Biochemist: Which surface of the target does this nanobody cover?

Structural biologist: The target is a GntR family transcriptional regulator, and the modelled site spans helices, short strands and neighbouring loops. All structures and binding effects here are computed, not measured.

Biochemist: The target sequence is MSTQISVDLEAATAPYEQIRSQIASLINLGELVAGSKLPTVRALATDLGVAAGTVARAYKELEAEGLISSRRRAGTIVNELSEPVDAHEDLVAAVDHLWELAAAQHVDAATLKALVARRER

The starting nanobody, numbered sequentially rather than by an antibody scheme, is EVQLVESGGGVVQPGRSLRLSCAASGFTISDYVMSWVRQAPGKGLEWIGDIDYKGDTYYNPSLKSLVTISRDDSTNTLYLQMNSLRAEDTAIYYCAKLDDELIPEWDLWGKGTLVTVSS

Modelled complex:
């Protein structure tokens, strides 16, 4: 878990929203499958170097979105997706191709990310 | 009566190992996230690790190689194994219970057991 997400304390986006959106993305892209268990709030907070309340807020928002459920005795569990994971297959393939083009043109990762960000809608 | 009682503390030499116990009464420890926390003299609380409902463990990265948390559900007892003890591991060691995983505050604490690492 902690190797799949990161927090940039210098970014404009609040740390809890960075955590929430990255976990939501992992769930929606199928990298965290239904039935998977998330770390405890304190374990993830310590791994990421943030306050426990920051992770707790992110988990509460993910639960409110229906992406996870917190149950006594079951822990915090990833829910089944409302859409099939392959609904994003074309998007993932396009992103992979984008990275292939960047490598072929000797564009580093930071430059590619900046280009994508500049074209945001 | 609901309580947590730590035991197994004492004076140990650096480099040695020590196992602490936490006996729970009045509730079933496998129903909750249980934690070990320590407080060195003059310092704040330091979270050591958690064990969850299914027995999965999570550790403070700074201590991960030195500690192991386990639970015996038949005796309702939580354990902390500490290896390669150092003088900086001198602290009062507490076990604690979380009532709600999404509220990161412990609602029940033991009285603690003192571990002194001294040559």
């Amino acid at each position: 878990m902690s190797t799949q997400i990161s927090v940039d304390l210098e970014a404009a986006t609040a740390p809890y929203e960075q955590i929430r959106s990255q976990i939501a993305s992992l769930i929606n892209l199928g990298e965290l499958v239904a039935g998977s268990k998330l770390p405890t709030v304190r374990a993830l907070a310590t791994d990421l170097g943030v306050a426990a309340g920051t992770v707790a807020r992110a988990y509460k928002e993910l639960e409110a979105e229906g992406l996870i459920s917190s149950r006594r005795r079951a822990g915090t569990i990833v829910n089944e997706l409302s859409e099939p994971v392959d609904a994003h297959e074309d998007l993932v393939a396009a992103v992979d191709h984008l990275w292939e083009l960047a490598a072929a043109q000797h564009v580093d990762a930071a430059t590619l990310k900046a280009l994508v960000a500049r074209r945001e809608r | 009566e609901v309580q947590l009682v730590e035991s197994g503390g004492g004076v140990v030499q650096p480099g040695r190992s020590l196992r602490l116990s936490c006996a729970a009464s009045g509730f079933t420890i496998s129903d909750y996230v249980m934690s070990w926390v320590r407080q060195a003299p003059g310092k704040g609380l330091e979270w050591i690790g958690d064990i969850d409902y299914k027995g999965d463990t999570y550790y403070n990265p700074s201590l991960k190689s030195l500690v192991t948390i386990s639970r015996d559900d038949s005796t309702n007892t939580l354990y902390l194994q500490m290896n390669s003890l150092r003088a900086e591991d001198t602290a009062i060691y507490y076990c604690a219970k979380l009532d709600d995983e999404l509220i990161p505050e412990w609602d029940l604490w033991g009285k603690g057991t003192l571990v002194t690492v001294s040559s």

What does Pro104→Gln in the binder's CDR3 do?

Structural biologist: It is predicted to weaken binding. Neither version can be placed reliably on the target, so contacts offer no explanation. The start remains the parent, meaning the best design so far.

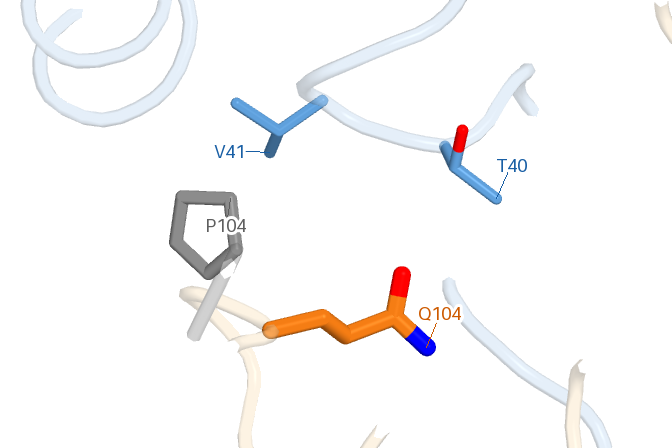
Pro104→Gln near target Thr40 and Val41, with the old binder overlaid on the new pose (old side chain gray, new orange, target blue). These views use one predicted model apiece and draw its polar contacts as dashes; the discussion ignores those that don't recur across predictions.

Biochemist: And Leu98→His with Glu101→Gly, also in CDR3?

Structural biologist: Predicted affinity is lower. The binding geometry is still too uncertain to interpret, and neither change is kept.

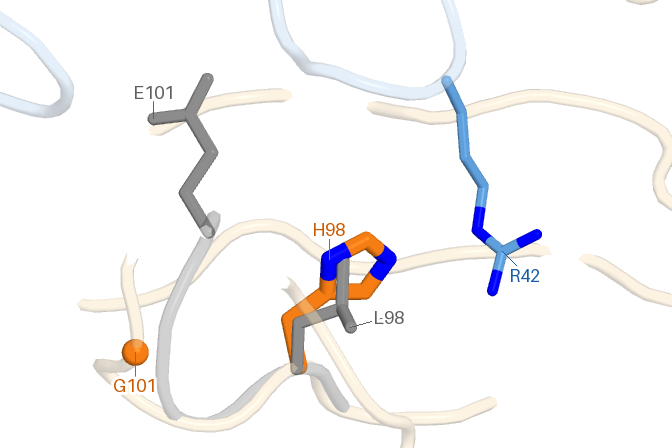
Leu98→His and Glu101→Gly near target Arg42, with the old binder overlaid on the new pose.

Biochemist: What about Val33→Leu in CDR1 with Lys54→Thr in CDR2?

Structural biologist: The pair is predicted to strengthen binding greatly, giving a new parent. A well-defined pose appears, with Leu33 against target Thr40 and Thr54 hydrogen-bonded to target Lys37. Leucine's longer reach may fill a gap, and removing the binder's lysine may relieve charge repulsion, but their contributions cannot be separated.

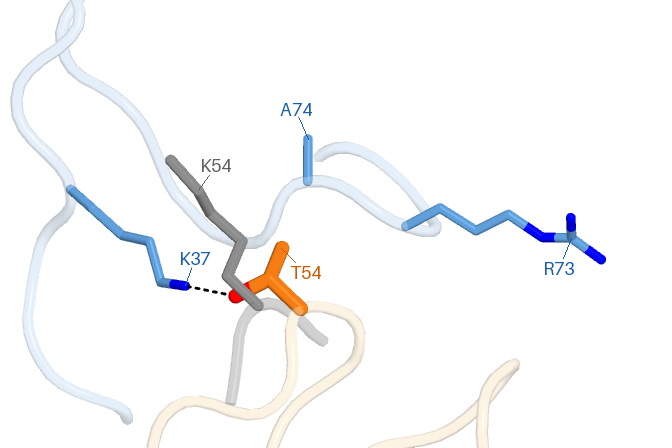
Lys54→Thr with target Lys37, Arg73 and Ala74.

Biochemist: How do Asp56→Gln and Tyr58→Phe in CDR2 fare?

Structural biologist: They are expected to reduce affinity. Asp56 forms a salt bridge with target Lys37, which neutral glutamine only grazes. Tyr58 lies against target Pro39, Thr40 and Ala43, whereas phenylalanine loses the proline. Either loss could matter, and the parent stays.

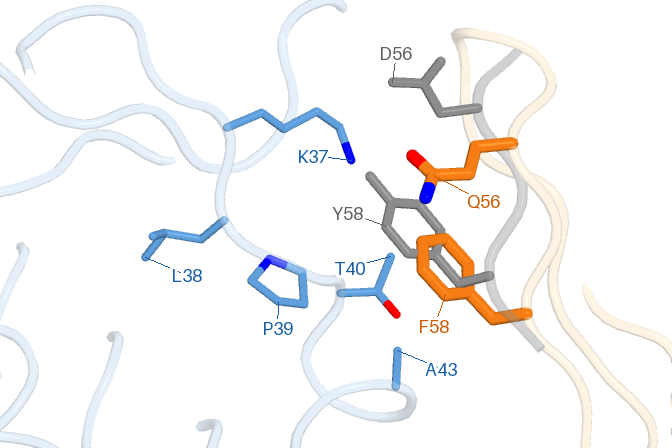
Asp56→Gln and Tyr58→Phe with target Lys37, Pro39, Thr40 and Ala43.

Biochemist: What of Asp31→Tyr in CDR1 with Leu102→Arg in CDR3?

Structural biologist: Binding is predicted to weaken, so both are dropped. Tyr31 touches target Arg73 but gives up aspartate's salt bridges to Arg72 and Arg73. Arg102 pairs with target Glu63 and keeps Ser70, yet loses leucine's contacts with Tyr59 and Lys60. Binder Tyr53 also leaves target Gly75. The new charge pair apparently cannot compensate.

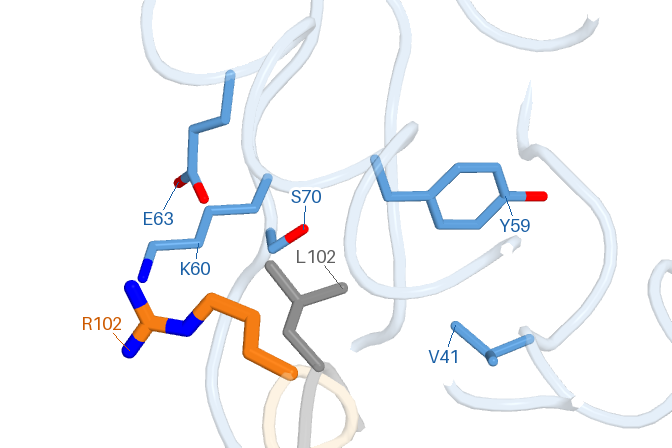
Leu102→Arg with target Tyr59, Lys60, Glu63 and Ser70.

Biochemist: And Glu101→Pro with Ile103→Ser in CDR3?

Structural biologist: Predicted affinity is higher, and this becomes the parent. Pro101 gives up hydrogen bonds to target Thr76 and the Val41 backbone, while Ser103 loses a faint touch on target Lys60. Elsewhere, binder Tyr32 gains target Arg72, and binder Pro104 gains target Gly53. Proline restricts the backbone and serine tolerates solvent, so together they may seat the loop better.

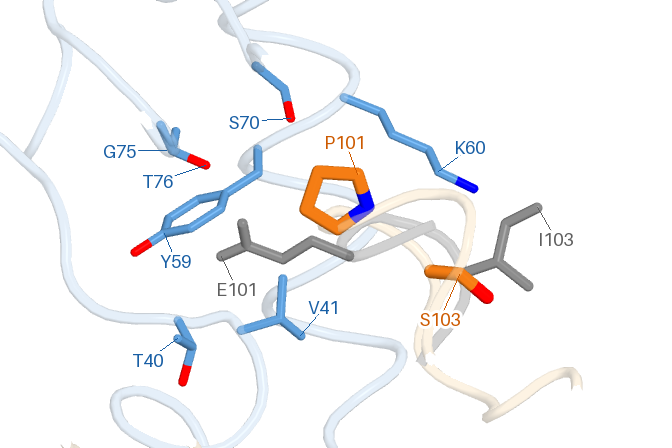
Glu101→Pro and Ile103→Ser with target Val41, Lys60, Ser70 and Thr76.

Biochemist: What follows from Tyr58→Gln with Pro104→Glu?

Structural biologist: A large drop in predicted affinity, so the parent stands. Gln58 keeps target Pro39 and Ala43 but meets Thr40 through a backbone hydrogen bond instead of ring packing. Glu104 keeps the backbone bond to target Arg42 but loses Ala52 and Ala56. Polar side chains may suit these small nonpolar surfaces poorly, despite added contacts from binder Pro101.

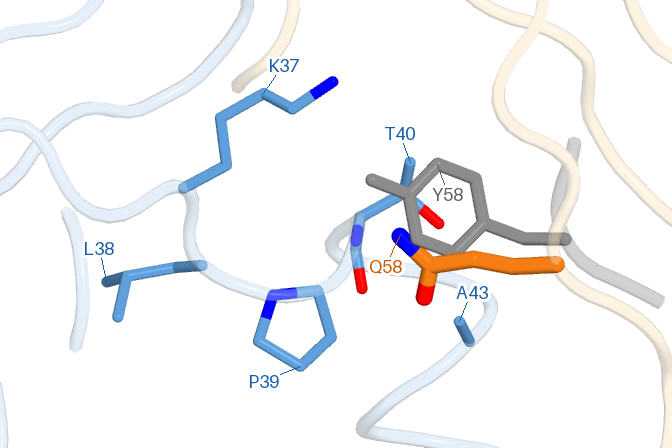
Tyr58→Gln with target Pro39, Thr40 and Ala43.

Biochemist: How about Ser30→Lys in CDR1 with Tyr53→Asp in CDR2?

Structural biologist: Predicted affinity is about the same, and neither is adopted. Neither residue at position 30 holds a target contact. Asp53 exchanges tyrosine's contacts with target Arg72, Arg73 and Gly75 for Ala74, suggesting that the ring is dispensable.

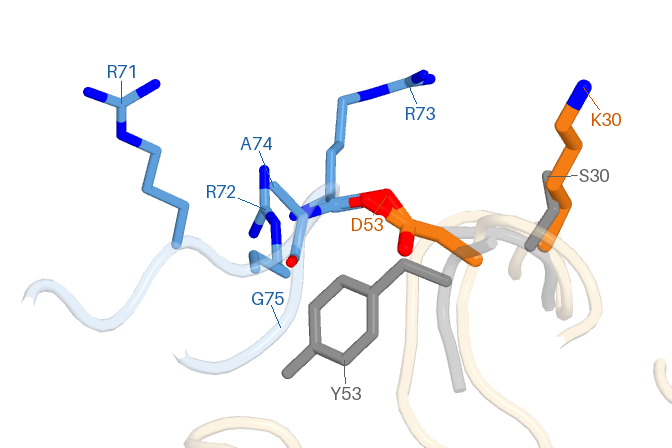
Ser30→Lys and Tyr53→Asp with target Arg71 through Gly75.

Biochemist: And Asp31→Glu with Asp100→Tyr in CDR3?

Structural biologist: That pair is expected to reduce affinity and is set aside. Glu31 preserves the salt bridge to target Arg73. Tyr100 hydrogen-bonds to target Glu63, where aspartate only brushes Lys60. Binder Pro101 gains contacts, but Pro104 loses target Gly53 and Ala56, so CDR3 may shift unfavorably.

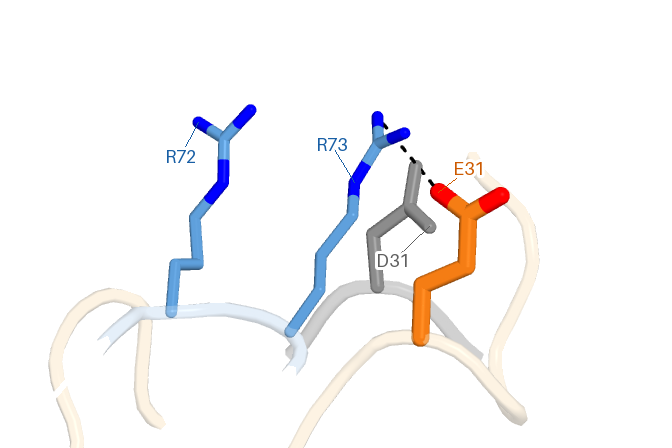
Asp31→Glu with target Arg72 and Arg73.

Biochemist: What does Asp31→Ile with Tyr58→His do?

Structural biologist: It is predicted to weaken binding sharply. Ile31 touches target Arg73 without a salt bridge, and His58 retains target Ala43 but loses Pro39 and Thr40. The smaller, more polar ring may cover that patch poorly, though this round does not isolate it. New contacts from binder Tyr53 and Pro101 do not rescue the pair.

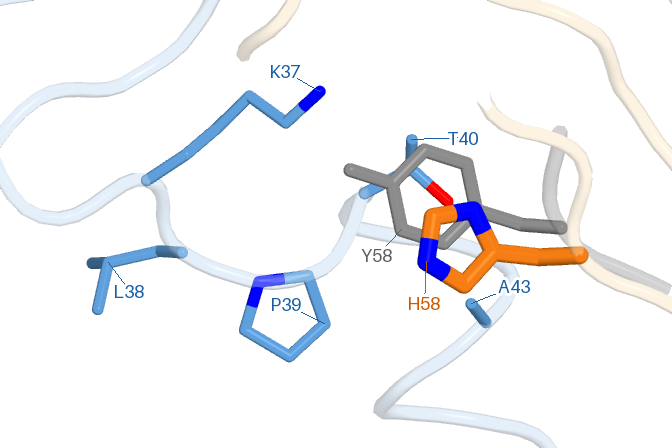
Tyr58→His with target Pro39, Thr40 and Ala43.

Biochemist: And Ser30→Gly with Asp31→Phe?

Structural biologist: Predicted affinity is lower than the parent's. Gly30, like serine, has no lasting target contact, while Phe31 rests against target Arg73 without pairing with its charge. A salt bridge appears between binder Asp100 and target Lys60, apparently without making up the difference.

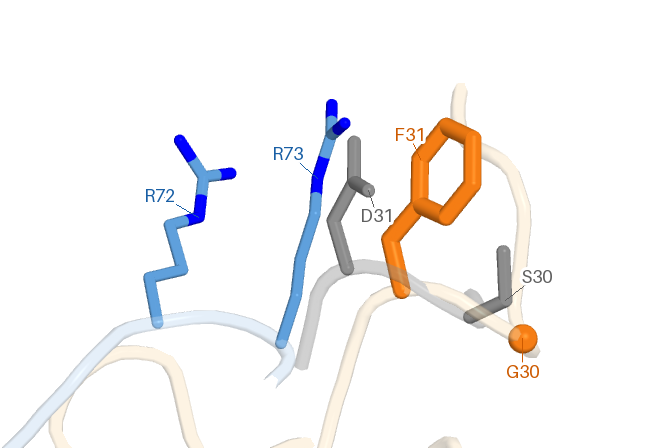
Ser30→Gly and Asp31→Phe with target Arg72 and Arg73.

Biochemist: How does Ser30→Gln with Ser103→Thr compare?

Structural biologist: It is expected to reduce affinity, so the parent stays. Gln30 finds no stable partner, and Thr103 only skims target Lys60. Binder Asp31 and Pro101 gain packing, but Pro104 again loses target Gly53 and Ala56. Branched threonine might be displacing its neighbour.

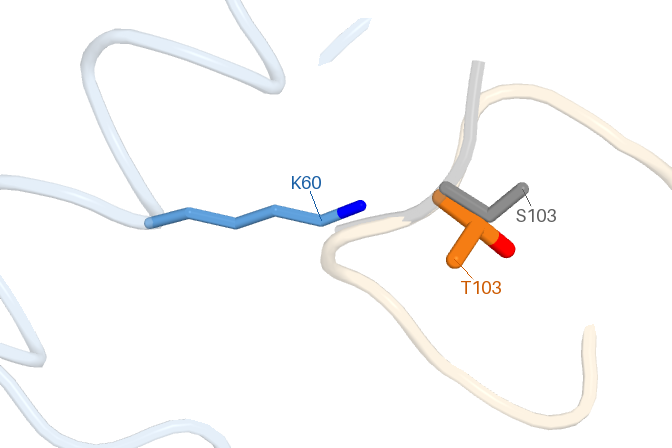
Ser103→Thr with target Lys60.

Biochemist: What about Tyr53→Leu with Ser103→Arg?

Structural biologist: These are predicted to weaken binding and are dropped. Leu53 keeps target Arg72 and Arg73 but loses Gly75, and Arg103 hardly reaches target Ala56. Binder Tyr32 loses target Arg72, although binder Asp100 pairs with target Lys60. Extra positive charge may be unwelcome on this basic surface.

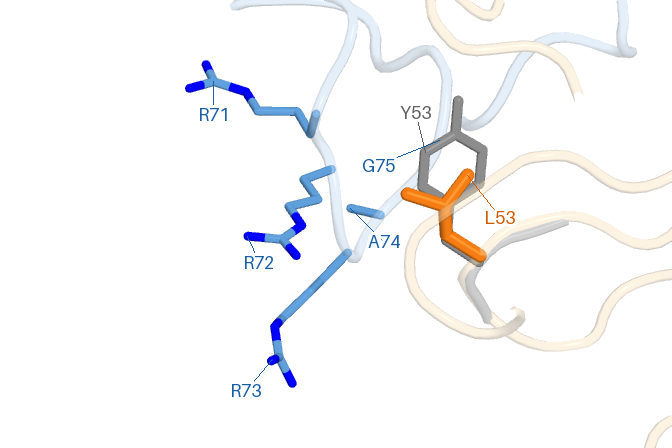
Tyr53→Leu with target Arg71 through Gly75.

Biochemist: And Tyr53→Ala alone?

Structural biologist: It is expected to enhance affinity, making this the new parent. Alanine keeps target Arg73 while giving up Arg72 and Gly75, so the contacts alone do not explain the gain. Perhaps a methyl group fits beside this target loop more easily than a bulky ring.

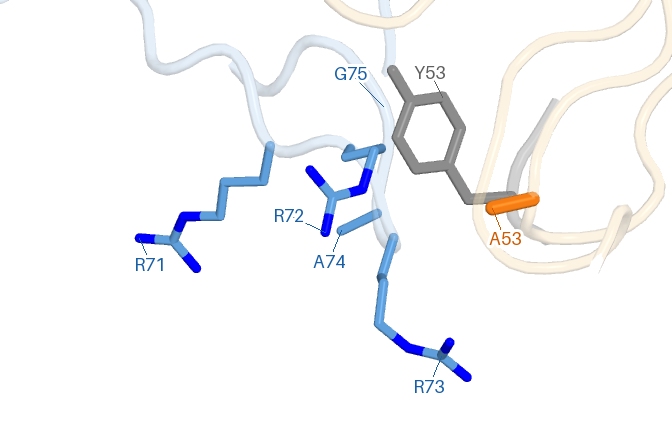
Tyr53→Ala with target Arg71 through Gly75.

Biochemist: What does Ser30→Gly do by itself?

Structural biologist: Predicted affinity is essentially unchanged, and serine stays. Neither residue engages the target steadily. This points to phenylalanine as the likelier liability in the earlier pairing with Asp31→Phe, although the parent differs.

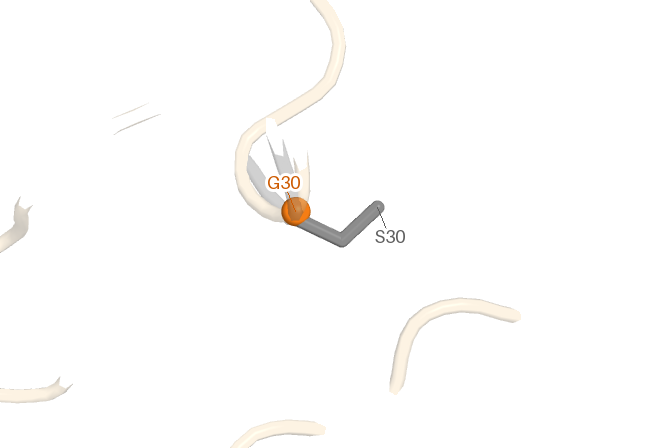
Ser30→Gly, with no target residue close enough to draw.

Biochemist: And Asp50→Tyr with Tyr58→Ser, both in CDR2?

Structural biologist: Predicted affinity is far lower, and neither is kept. In the parent, Asp50 hydrogen-bonds to target Thr40, and Tyr58 covers that residue along with Pro39 and Ala43. The variant has no reliable placement. Adding bulk at one position while removing it at the other plausibly disrupts their shared patch.

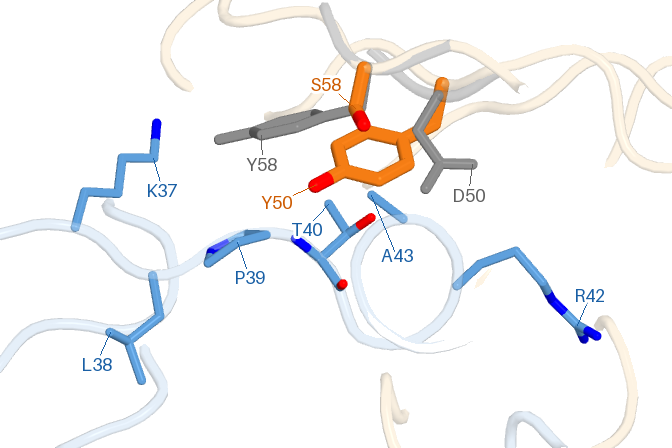
Asp50→Tyr and Tyr58→Ser overlaid on the parent's pose, with target Pro39, Thr40, Arg42 and Ala43.

Biochemist: What happens with Leu102→Thr and Pro104→Tyr?

Structural biologist: Binding is predicted to weaken, so the parent holds. Thr102 keeps target Tyr59, hydrogen-bonds to Lys60 and trades Ser70 for Thr76. Tyr104 retains proline's contacts and also leans on target Arg42. Further contacts appear elsewhere, leaving no clear explanation, though losing leucine's hydrophobic bulk or proline's rigidity could be costly.

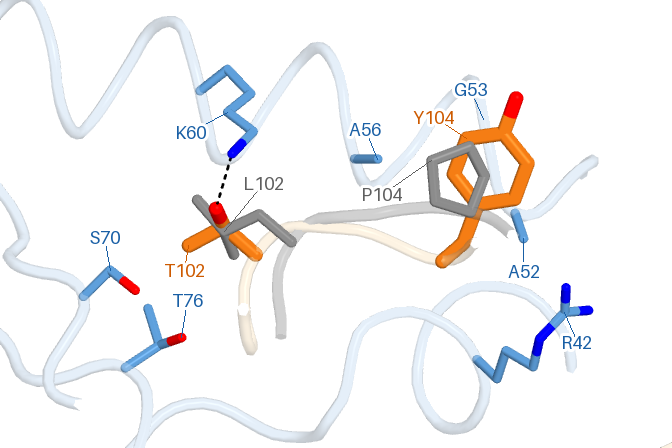
Leu102→Thr and Pro104→Tyr with target Arg42, Ala52, Gly53, Ala56, Lys60, Ser70 and Thr76.

Biochemist: And Asp31→Asn?

Structural biologist: Predicted affinity holds about level, and aspartate stays. Asp31 has a backbone hydrogen bond to target Arg72 and a salt bridge to Arg73, whereas asparagine simply hydrogen-bonds to Arg73. A small polar group seems sufficient, even without charge.

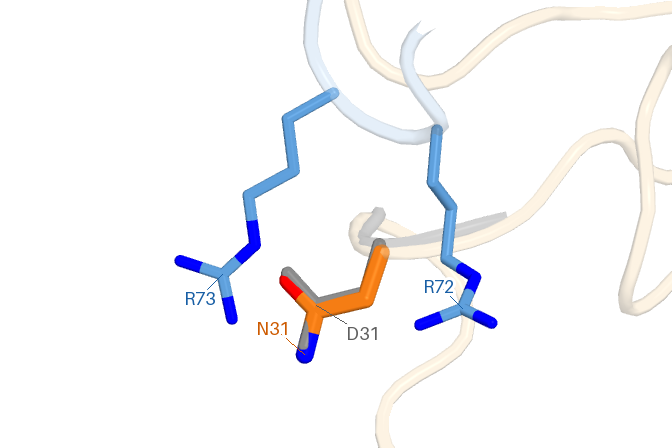
Asp31→Asn with target Arg72 and Arg73.

Biochemist: How about Tyr32→Pro in CDR1 with Asp50→Glu?

Structural biologist: Expected affinity is much the same, so the parent is retained. Pro32 loses tyrosine's contact with target Arg72, while Glu50 preserves both the packing and the hydrogen bond at target Thr40. The longer acid appears able to do the same job.

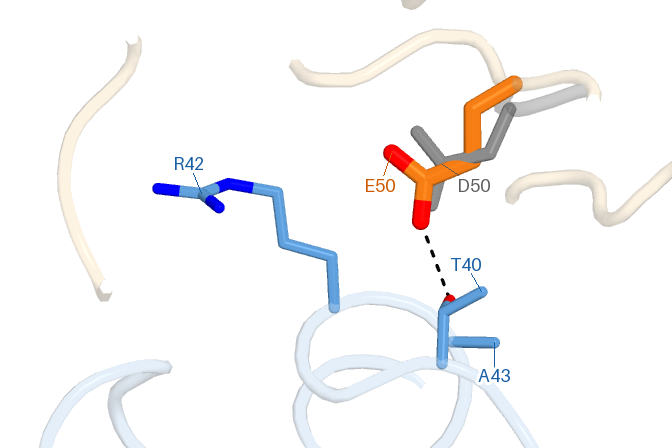
Asp50→Glu with target Thr40, Arg42 and Ala43.

Biochemist: Which design ranks best overall?

Structural biologist: The one carrying Val33→Leu, Tyr53→Ala, Lys54→Thr, Glu101→Pro and Ile103→Ser. Its interface is confidently modelled, and its predicted affinity is far higher than the start's. Its sequence is EVQLVESGGGVVQPGRSLRLSCAASGFTISDYLMSWVRQAPGKGLEWIGDIDATGDTYYNPSLKSLVTISRDDSTNTLYLQMNSLRAEDTAIYYCAKLDDPLSPEWDLWGKGTLVTVSS

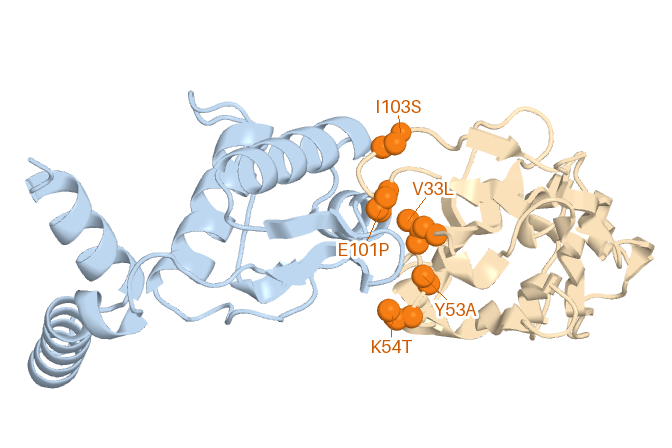
The whole final complex, with the target pale blue, the binder pale orange and side chains differing from the start as orange spheres.

Biochemist: So what does this target want from a binder?

Structural biologist: Around target Pro39, Thr40 and Ala43, the predictions favor binder Tyr58, Leu33 and an acid at position 50. Target Lys37 is met by acidic and polar partners, binder Asp52, Asp56 and Thr54. Beside target Arg73, they favor a small polar residue at binder position 31 and alanine at 53.

Along the target's helices, they favor nonpolar packing: binder Leu102 against Tyr59 and Lys60, and binder Pro104 against Ala52, Gly53 and Ala56, with the Pro101 and Ser103 pair alongside. The binder's framework Trp47 and CDR3 Trp106 both rest against target Arg42.

The predictions disfavor variants that replace binder Tyr58, Asp56, Leu102 or Pro104, put large hydrophobic groups at 31, or enlarge Ser103. Most of that evidence comes from paired changes, so each individual preference is tentative.